Fitting a nanobody to an Aha1-like domain

The nanobody covered a mixed surface on its target, an actinomycete protein with an Activator of Hsp90 ATPase homologue 1/2-like C-terminal domain. Helices, strands and loops together presented aromatic side chains bordered by acidic ones. All structures and binding effects described here were predicted by a model, and none is an experimental finding.

Target sequence: MSTDVRLEHGPEGPVLHFTRRYPHSVERVWAALTEPERMSRWFPCEVEADLRVGGLITFRFGADDVDTAEITELDPPRVLAFTWGGEHLRWTVTPDGDGCVLRLENPVADPGWTANTAAGWDRCLHALAADLDGEELPDRTGPDEALTAHYREVLGPHPLPSPPGRG

Starting nanobody: QVQLVESGGGLVQPRGSLRLSCAASGFSPRAYRLSWYRQAPGKEREMVSTIYTEDGSTNYSDSVKGRFTISRDNAKNTVYLHMNSLKPEDTAVYYCNARRLFDDPWGQGTQVTVSS

Modelled complex:
């Protein structure tokens, strides 16, 4: 399953835009997106969260491998935004017929990591879809170098130089 | 693509000092949790020190607290481990590691040997 991913080049740097259409209700997708025990199923880590503006999300990759994010916007069942590693991520869920559209905006603090970020969210969103469909979750250990290479090719902001001899 | 290369290992006398470097290409240290791990022969890999992404705070294993310092230099894309008061028990291969989502790149490691 491909994720619809677009790279925007803005005045403050690149922004990744992810879009996924689901046959599931807004409420069902919102619960999967925001409830900590649900997030732990599609993130590559255990997640704890204090769901309120100013609350912390804790990402536990291991006993000594923990990071945190701070919630900046929470408008159930439509909007969740938080800061993580100096990036302000914004998730939205909007109705679309009997289903919904999930969107993620991820401003990229390090343009050299853009493909890795895209591959990482692609894998999370694939796991989210599997969780919503009641399917076996995919293997989420380690990086996916082939997927990262795919995104490096598709999202590259720097085209190759023109062939020699153009005046 | 993200690559991590450790350097600065070597043979050192007890109570000596050493600075390890981890040169990064393809990432900004600010966006990633950065850690040093070590592995002695026949032992499991263990965390030595971490510098966190959100606030730049640091953490150390009990065995190195007060002796080791982790830092980063964003202009050089380099993470350091400053090791003081070295002991034979610090002998290990030292690895640099970064974390973001599924990506946890590791360097090839640099050997530190503290003579007994």
């Amino acid at each position: 399953m491909s994720t619809d991913v677009r790279l925007e080049h803005g005045p403050e740097g690149p922004v990744l835009h992810f879009t996924r259409r689901y046959p599931h209700s807004v409420e069902r997708v919102w619960a999967a997106l925001t409830e900590p025990e649900r997030m732990s199923r599609w993130f590559p880590c255990e997640v704890e969260a204090d769901l309120r503006v100013g609350g912390l999300i804790t990402f536990r990759f291991g006993a000594d491998d923990v990071d945190t994010a701070e919630i900046t916007e929470l408008d159930p069942p439509r909007v969740l935004a938080f800061t993580w590693g100096g990036e302000h991520l914004r998730w939205t869920v909007t109705p679309d017929g009997d289903g919904c559209v999930l969107r993620l905006e991820n401003p990229v603090a390090d343009p050299g990591w853009t493909a890795n970020t895209a591959a990482g969210w692609d894998r999370c969103l694939h796991a989210l879809a599997a969780d919503l469909d009641g399917e076996e979750l995919p293997d989420r250990t380690g990086p996916d170098e082939a997927l990262t290479a795919h995104y490096r090719e598709v999202l590259g902001p720097h085209p190759l130089p023109s062939p020699p001899g153009r005046g | 693509q993200v690559q991590l290369v450790e350097s600065g290992g070597g043979l050192v006398q007890p109570r000596g000092s050493l600075r390890l470097s981890c040169a990064a290409s393809g990432f900004s240290p600010r966006a990633y949790r950065l850690s040093w791990y070590r592995q002695a022969p026949g032992k499991e890999r263990e965390m030595v020190s971490t510098i966190y992404t959100e606030d730049g705070s640091t953490n150390y294993s009990d065995s190195v607290k007060g002796r080791f310092t982790i830092s980063r230099d964003n202009a050089k894309n380099t993470v350091y481990l400053h090791m003081n008061s070295l002991k034979p028990e610090d002998t290990a291969v030292y690895y640099c590691n970064a974390r973001r989502l599924f990506d946890d790149p590791w360097g090839q490691g640099t050997q530190v040997t503290v003579s007994s």

Residues were numbered sequentially along each chain, without an antibody numbering scheme. The starting nanobody served as the first working design, and each mutant was made from, and compared with, the working design of the moment.

The first mutant had histidine in place of Arg100, a CDR3 residue that formed a salt bridge with target Glu87 and lay against target Trp113. It ranked better and became the working design. Histidine kept only the Trp113 contact, but the pose shifted and binder Phe102 reached target Phe43, Trp84 and Trp121. This aromatic packing may have outweighed the lost salt bridge.

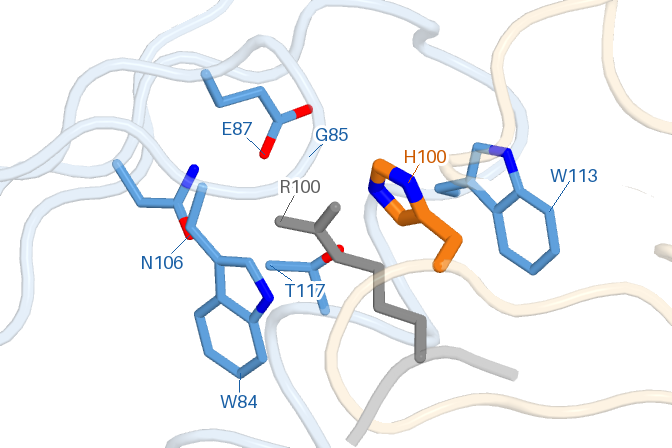
Histidine in place of Arg100 near target Glu87 and Trp113, with the old side chain gray, the new one orange and the target's residues blue. In every panel, a dashed line is a polar contact in that particular model; only those that persist from model to model count as bonds in the text.

Next came threonine in place of Ser28 and tyrosine in place of Ala31, both in CDR1, with glycine in place of His100. Ser28 had made a backbone hydrogen bond to target Asp110, Ala31 had grazed Trp113, and His100 had rested on it. The calculation disfavored this mutant. In a shifted pose, the new threonine and tyrosine met Trp113, but binder Phe27 and position 100 left it, and the Asp110 bond disappeared. The new contacts apparently did not repay these losses.

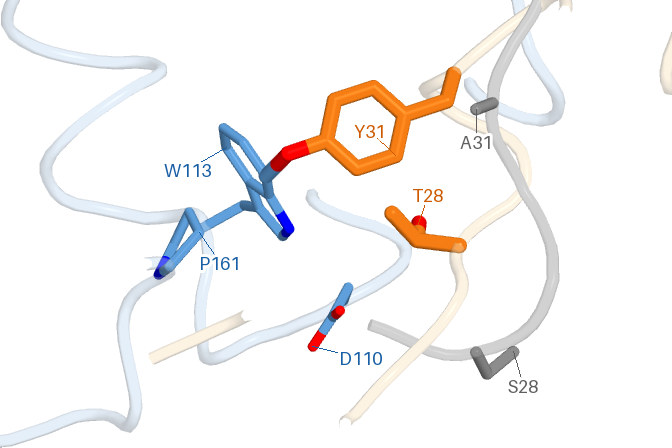
Threonine in place of Ser28 and tyrosine in place of Ala31 near target Asp110 and Trp113, with the old binder laid onto the new pose.

Tyrosines were then put in place of Arg33, the CDR1 partner of target Asp65, and Asp103, which touched target Trp113 and hydrogen-bonded to Asn116. The mutant ranked far worse, and the model could not place it reliably. Losing either polar link might have been responsible.

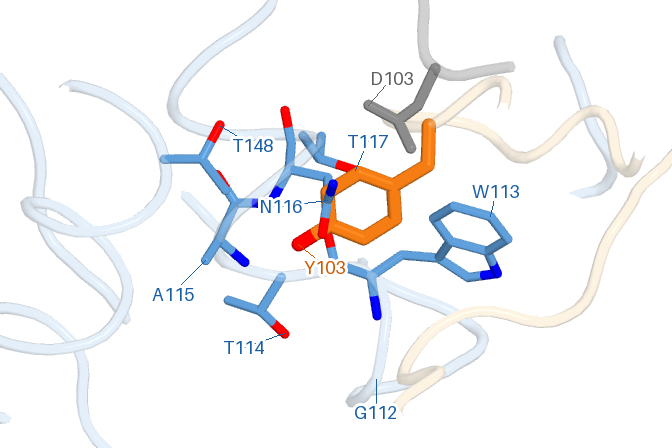
Tyrosine in place of Asp103 near target Trp113 and Asn116, with the mutant laid onto the earlier design's pose.

Another mutant combined arginine in place of Ala31, serine in place of Thr53 and lysine in place of Leu101. Ala31 had brushed target Trp113, Thr53 in CDR2 had no steady partner, and Leu101 had lain on target Trp84. These changes were expected to enhance affinity, and all were carried forward. Arg31 formed a salt bridge with target Asp110, while Lys101 stayed on Trp84 and paired with Glu87. Lysine plausibly suited this spot because its hydrocarbon stem could cover the ring while its charged tip reached the acid, although no change was tested alone.

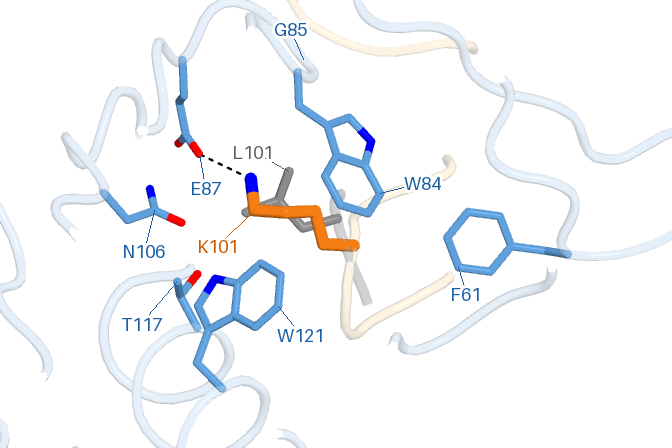
Lysine in place of Leu101 among target Trp84, Glu87 and Trp121.

Isoleucine in place of Gly26 was paired with leucine in place of Tyr52. The glycine had skimmed target Asp110 and Gly112, and the tyrosine had skimmed Val66. The mutant scored below the working design. Ile26 settled against Gly112, but binder Val2 lost that contact and Leu52 found no lasting partner, so the added hydrophobic bulk seemed merely to trade one contact for another.

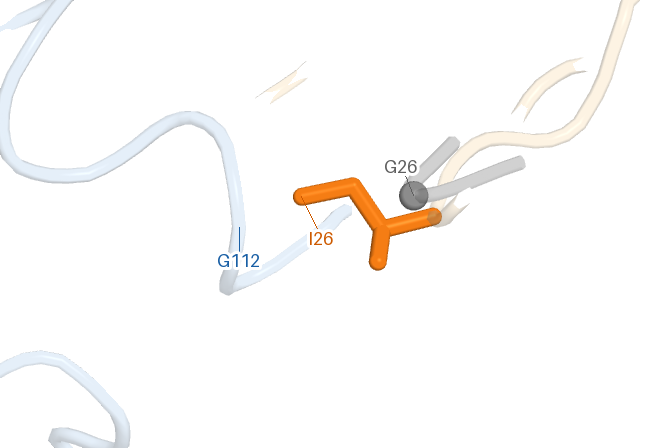
Isoleucine in place of Gly26 beside target Gly112.

Serine in place of Tyr32 came with arginine in place of Tyr52. Tyr32 had hydrogen-bonded to target Asp110 and leaned on Trp113, whereas Tyr52 had only just reached Val66. The calculation favored the pair, and both entered the working design. Ser32 hydrogen-bonded to Trp113, and Arg52 made only glancing contact with Val66 and Asp67. Binder Arg31 lost its salt bridge, but Arg33 gained one with target Asp67 and a hydrogen bond to the Val66 backbone. The benefit may therefore have come indirectly, through a better seated Arg33.

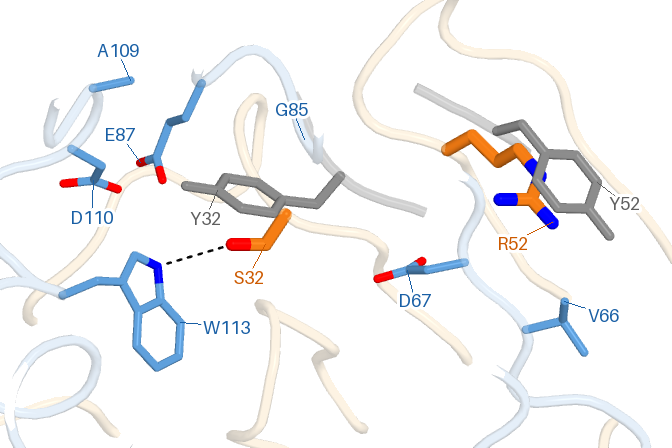
Serine in place of Tyr32 and arginine in place of Tyr52 near target Val66, Asp67, Asp110 and Trp113.

In CDR3, serine was put in place of Arg99 and arginine in place of Lys101. Arg99 had covered target Phe61 and paired with Asp65, and Lys101 had touched Trp84, Leu89 and Glu87. A large reduction in affinity was expected. Arg101 kept the Glu87 salt bridge and added hydrogen bonds, but Ser99 offered only a hydrogen bond to Asp65, and binder Phe102 lost target Phe43 and Trp84. The new bonds probably could not replace the lost packing and charge pairing.

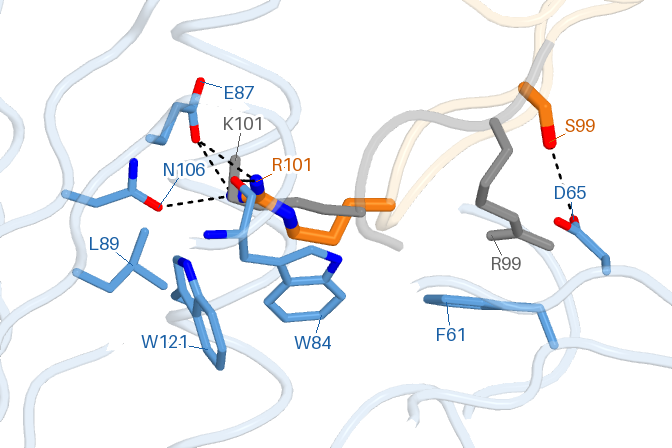
Serine in place of Arg99 and arginine in place of Lys101 near target Phe61, Asp65, Trp84 and Glu87.

Methionine in place of Leu34 and threonine in place of Asp55 altered residues with no consistent target contact. The pair was predicted to be harmless but no help, and was not kept. Neither new side chain engaged the target, which likely explained the indifference.

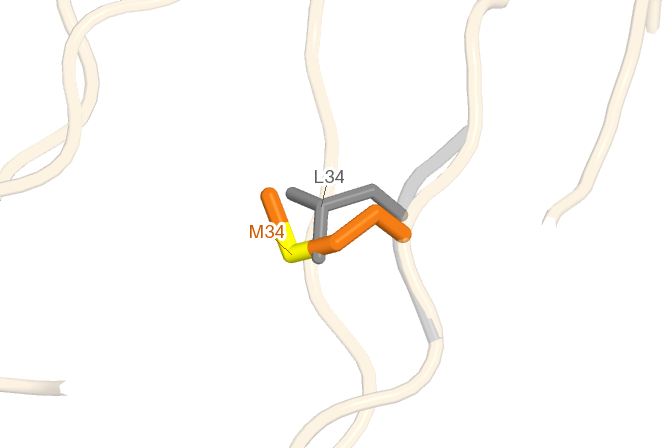
Methionine in place of Leu34, with no target residue close enough to be drawn.

Threonine in place of the noncontacting Asp55 was tried again, now with asparagine in place of Asp104, whose negative charge sat near target Asp65. The mutant ranked about level with the working design, which was retained. Asn104 removed the like-charge pairing but scarcely met Asp65, suggesting that the repulsion had cost little.

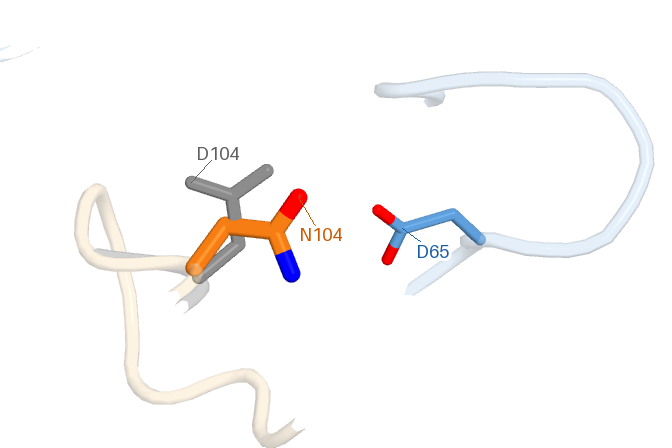
Asparagine in place of Asp104 near target Asp65.

A further mutant had arginine in place of Ser28, proline in place of Glu54 and tyrosine in place of Phe102. Ser28 had bonded to target Asp110, and Glu54 had grazed Gly85. Phe102 had occupied a pocket of target Phe43, Pro44, Trp84, Gly120, Trp121 and Cys124. The combination was strongly disfavored by the calculation. Arg28 preserved the backbone bond and Pro54 had no steady contact. Tyr102 stayed in the pocket, touching Phe61 instead of Phe43. Its hydroxyl was a plausible culprit in such nonpolar surroundings, though this mutant could not establish that.

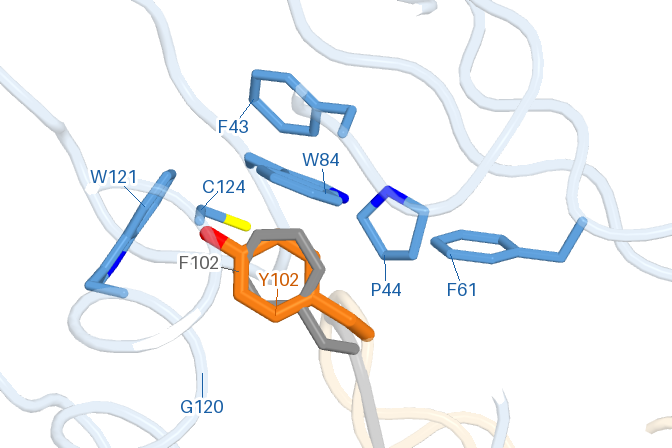
Tyrosine in place of Phe102 among target Phe43, Pro44, Phe61, Trp84 and Trp121.

CDR3 then received leucine in place of Lys101, histidine in place of Asp103 and tryptophan in place of Pro105. The lysine had paired with target Glu87, the aspartate had bonded to Asn116, and the proline had rested on Trp113. This mutant scored far below the working design. The pose moved, with His103 spreading along the target's helix and Trp105 reaching Pro143, Glu145 and Thr148. Positions 101 and 103 lost their polar links, and binder Arg33 lost target Val66 and Asp67. The larger rings may have pushed the nanobody off these anchors.

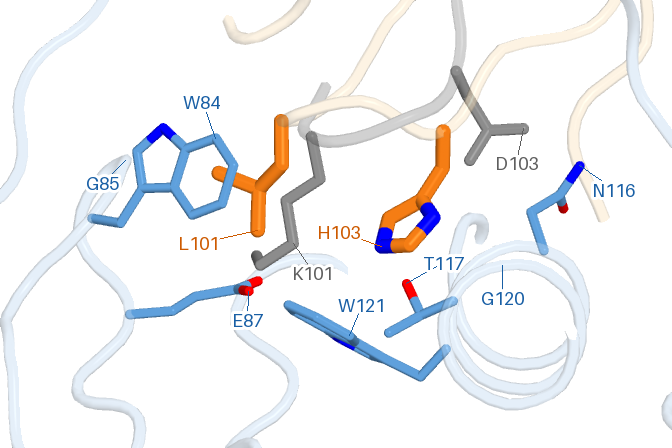
Leucine in place of Lys101 and histidine in place of Asp103 near target Trp84, Glu87, Asn116 and Trp121.

Arginine in place of Gly26, methionine in place of Phe27 and lysine in place of Arg99 were tested together. Gly26 had brushed target Gly112, Phe27 had lain on Trp113, and Arg99 had engaged Phe61 and Asp65. The set was predicted to be very harmful. Arg26 and Met27 made only faint contacts, and Lys99 kept Phe61 but lost the salt bridge. Lysine apparently could not reproduce the reach of arginine, although losing the aromatic ring at position 27 may have mattered as much.

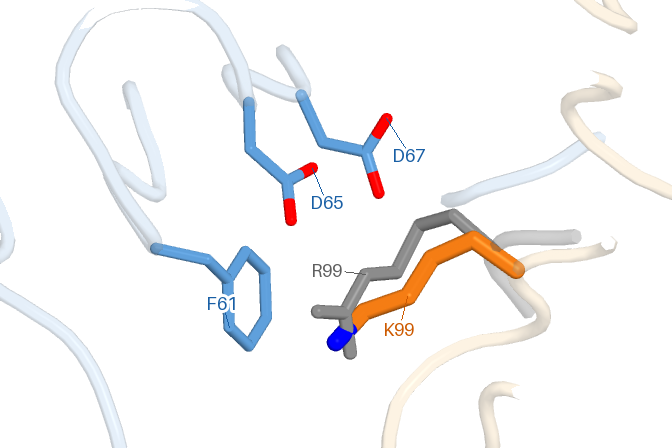
Lysine in place of Arg99 near target Phe61, Asp65 and Asp67.

Asparagine in place of Asp104, the acidic neighbor of target Asp65, was also tested alone. Predicted affinity was essentially unchanged, and the change was left out. Asn104 again hardly touched Asp65, supporting the view that this charge mattered little.

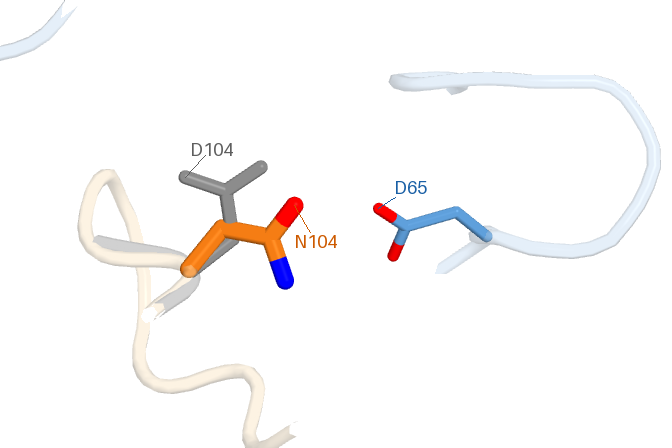
Asparagine in place of Asp104 beside target Asp65.

Tyrosine in place of Phe102, the occupant of the target's aromatic pocket, was likewise tested alone. It ranked far worse. Tyr102 hydrogen-bonded to target Trp121 and the Thr117 backbone but lost Phe43, and binder Asp103 came off Trp113. One added hydroxyl was thus enough for a large predicted penalty, probably because burying it disturbed the fit by more than its bonds repaid.

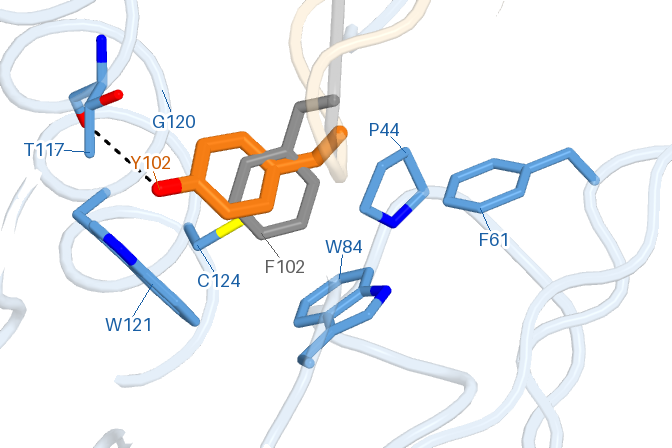
Tyrosine in place of Phe102 among target Pro44, Trp84, Thr117 and Trp121.

Tyrosine in place of Ser32, glycine in place of His100 and leucine in place of Lys101 formed another mutant. Ser32 and His100 had both contacted target Trp113, and Lys101 had engaged Trp84, Leu89 and Glu87. The calculation heavily disfavored it and yielded no trustworthy pose. Tyr32 and Leu101 had been accommodated in earlier designs, so the flexible glycine, or the combination, may have unsettled the interface.

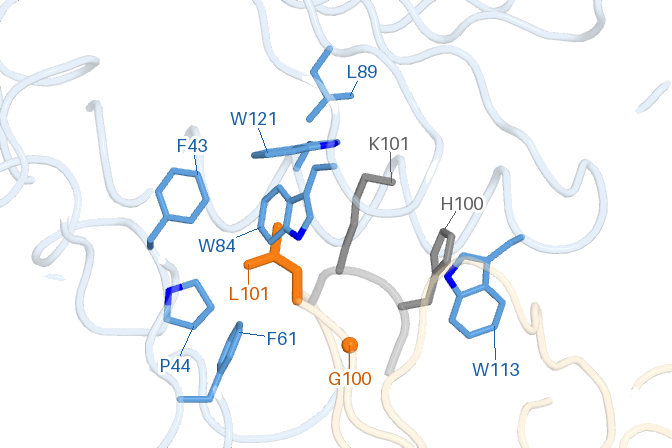
Glycine in place of His100 and leucine in place of Lys101 near target Trp84, Leu89 and Trp113.

The best design overall carried Arg31, Ser32, Arg52, Ser53, His100 and Lys101. It ranked far better than the starting nanobody, and its interface was predicted with confidence.

Final nanobody: QVQLVESGGGLVQPRGSLRLSCAASGFSPRRSRLSWYRQAPGKEREMVSTIRSEDGSTNYSDSVKGRFTISRDNAKNTVYLHMNSLKPEDTAVYYCNARHKFDDPWGQGTQVTVSS

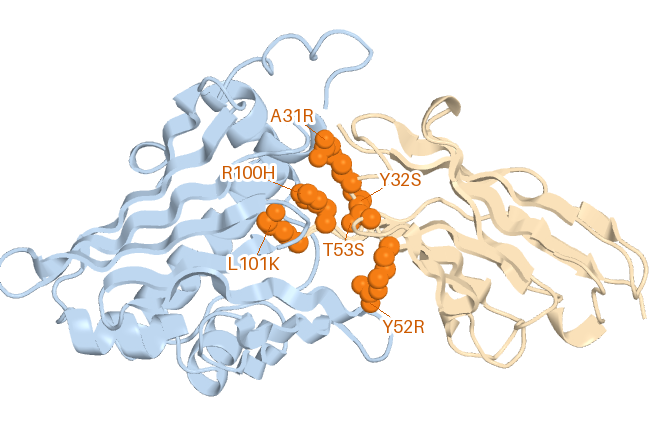
The whole final complex, with the target pale blue, the binder pale orange and side chains that differ from the start as orange spheres.

For this target, the predictions favored a nonpolar aromatic ring at binder position 102, in the pocket around target Trp84 and Trp121. Around it they favored long, positive side chains: binder Arg33 against target Asp65 and Asp67, Arg99 across Phe61 to Asp65, and Lys101 across Trp84 to Glu87. Target Trp113 provided a second platform, met by binder Phe27, a small polar Ser32, His100 and Pro105, with Asp103 also bonding to target Asn116. Binder positions 34, 55 and 104 were indifferent to the changes tried.

The clearest thing to avoid was a hydroxyl on the ring at position 102. The predictions also disfavored mutants that replaced Arg33 or Arg99, put glycine at 100, or added rings at 103 and 105, although those changes were seen only in combinations.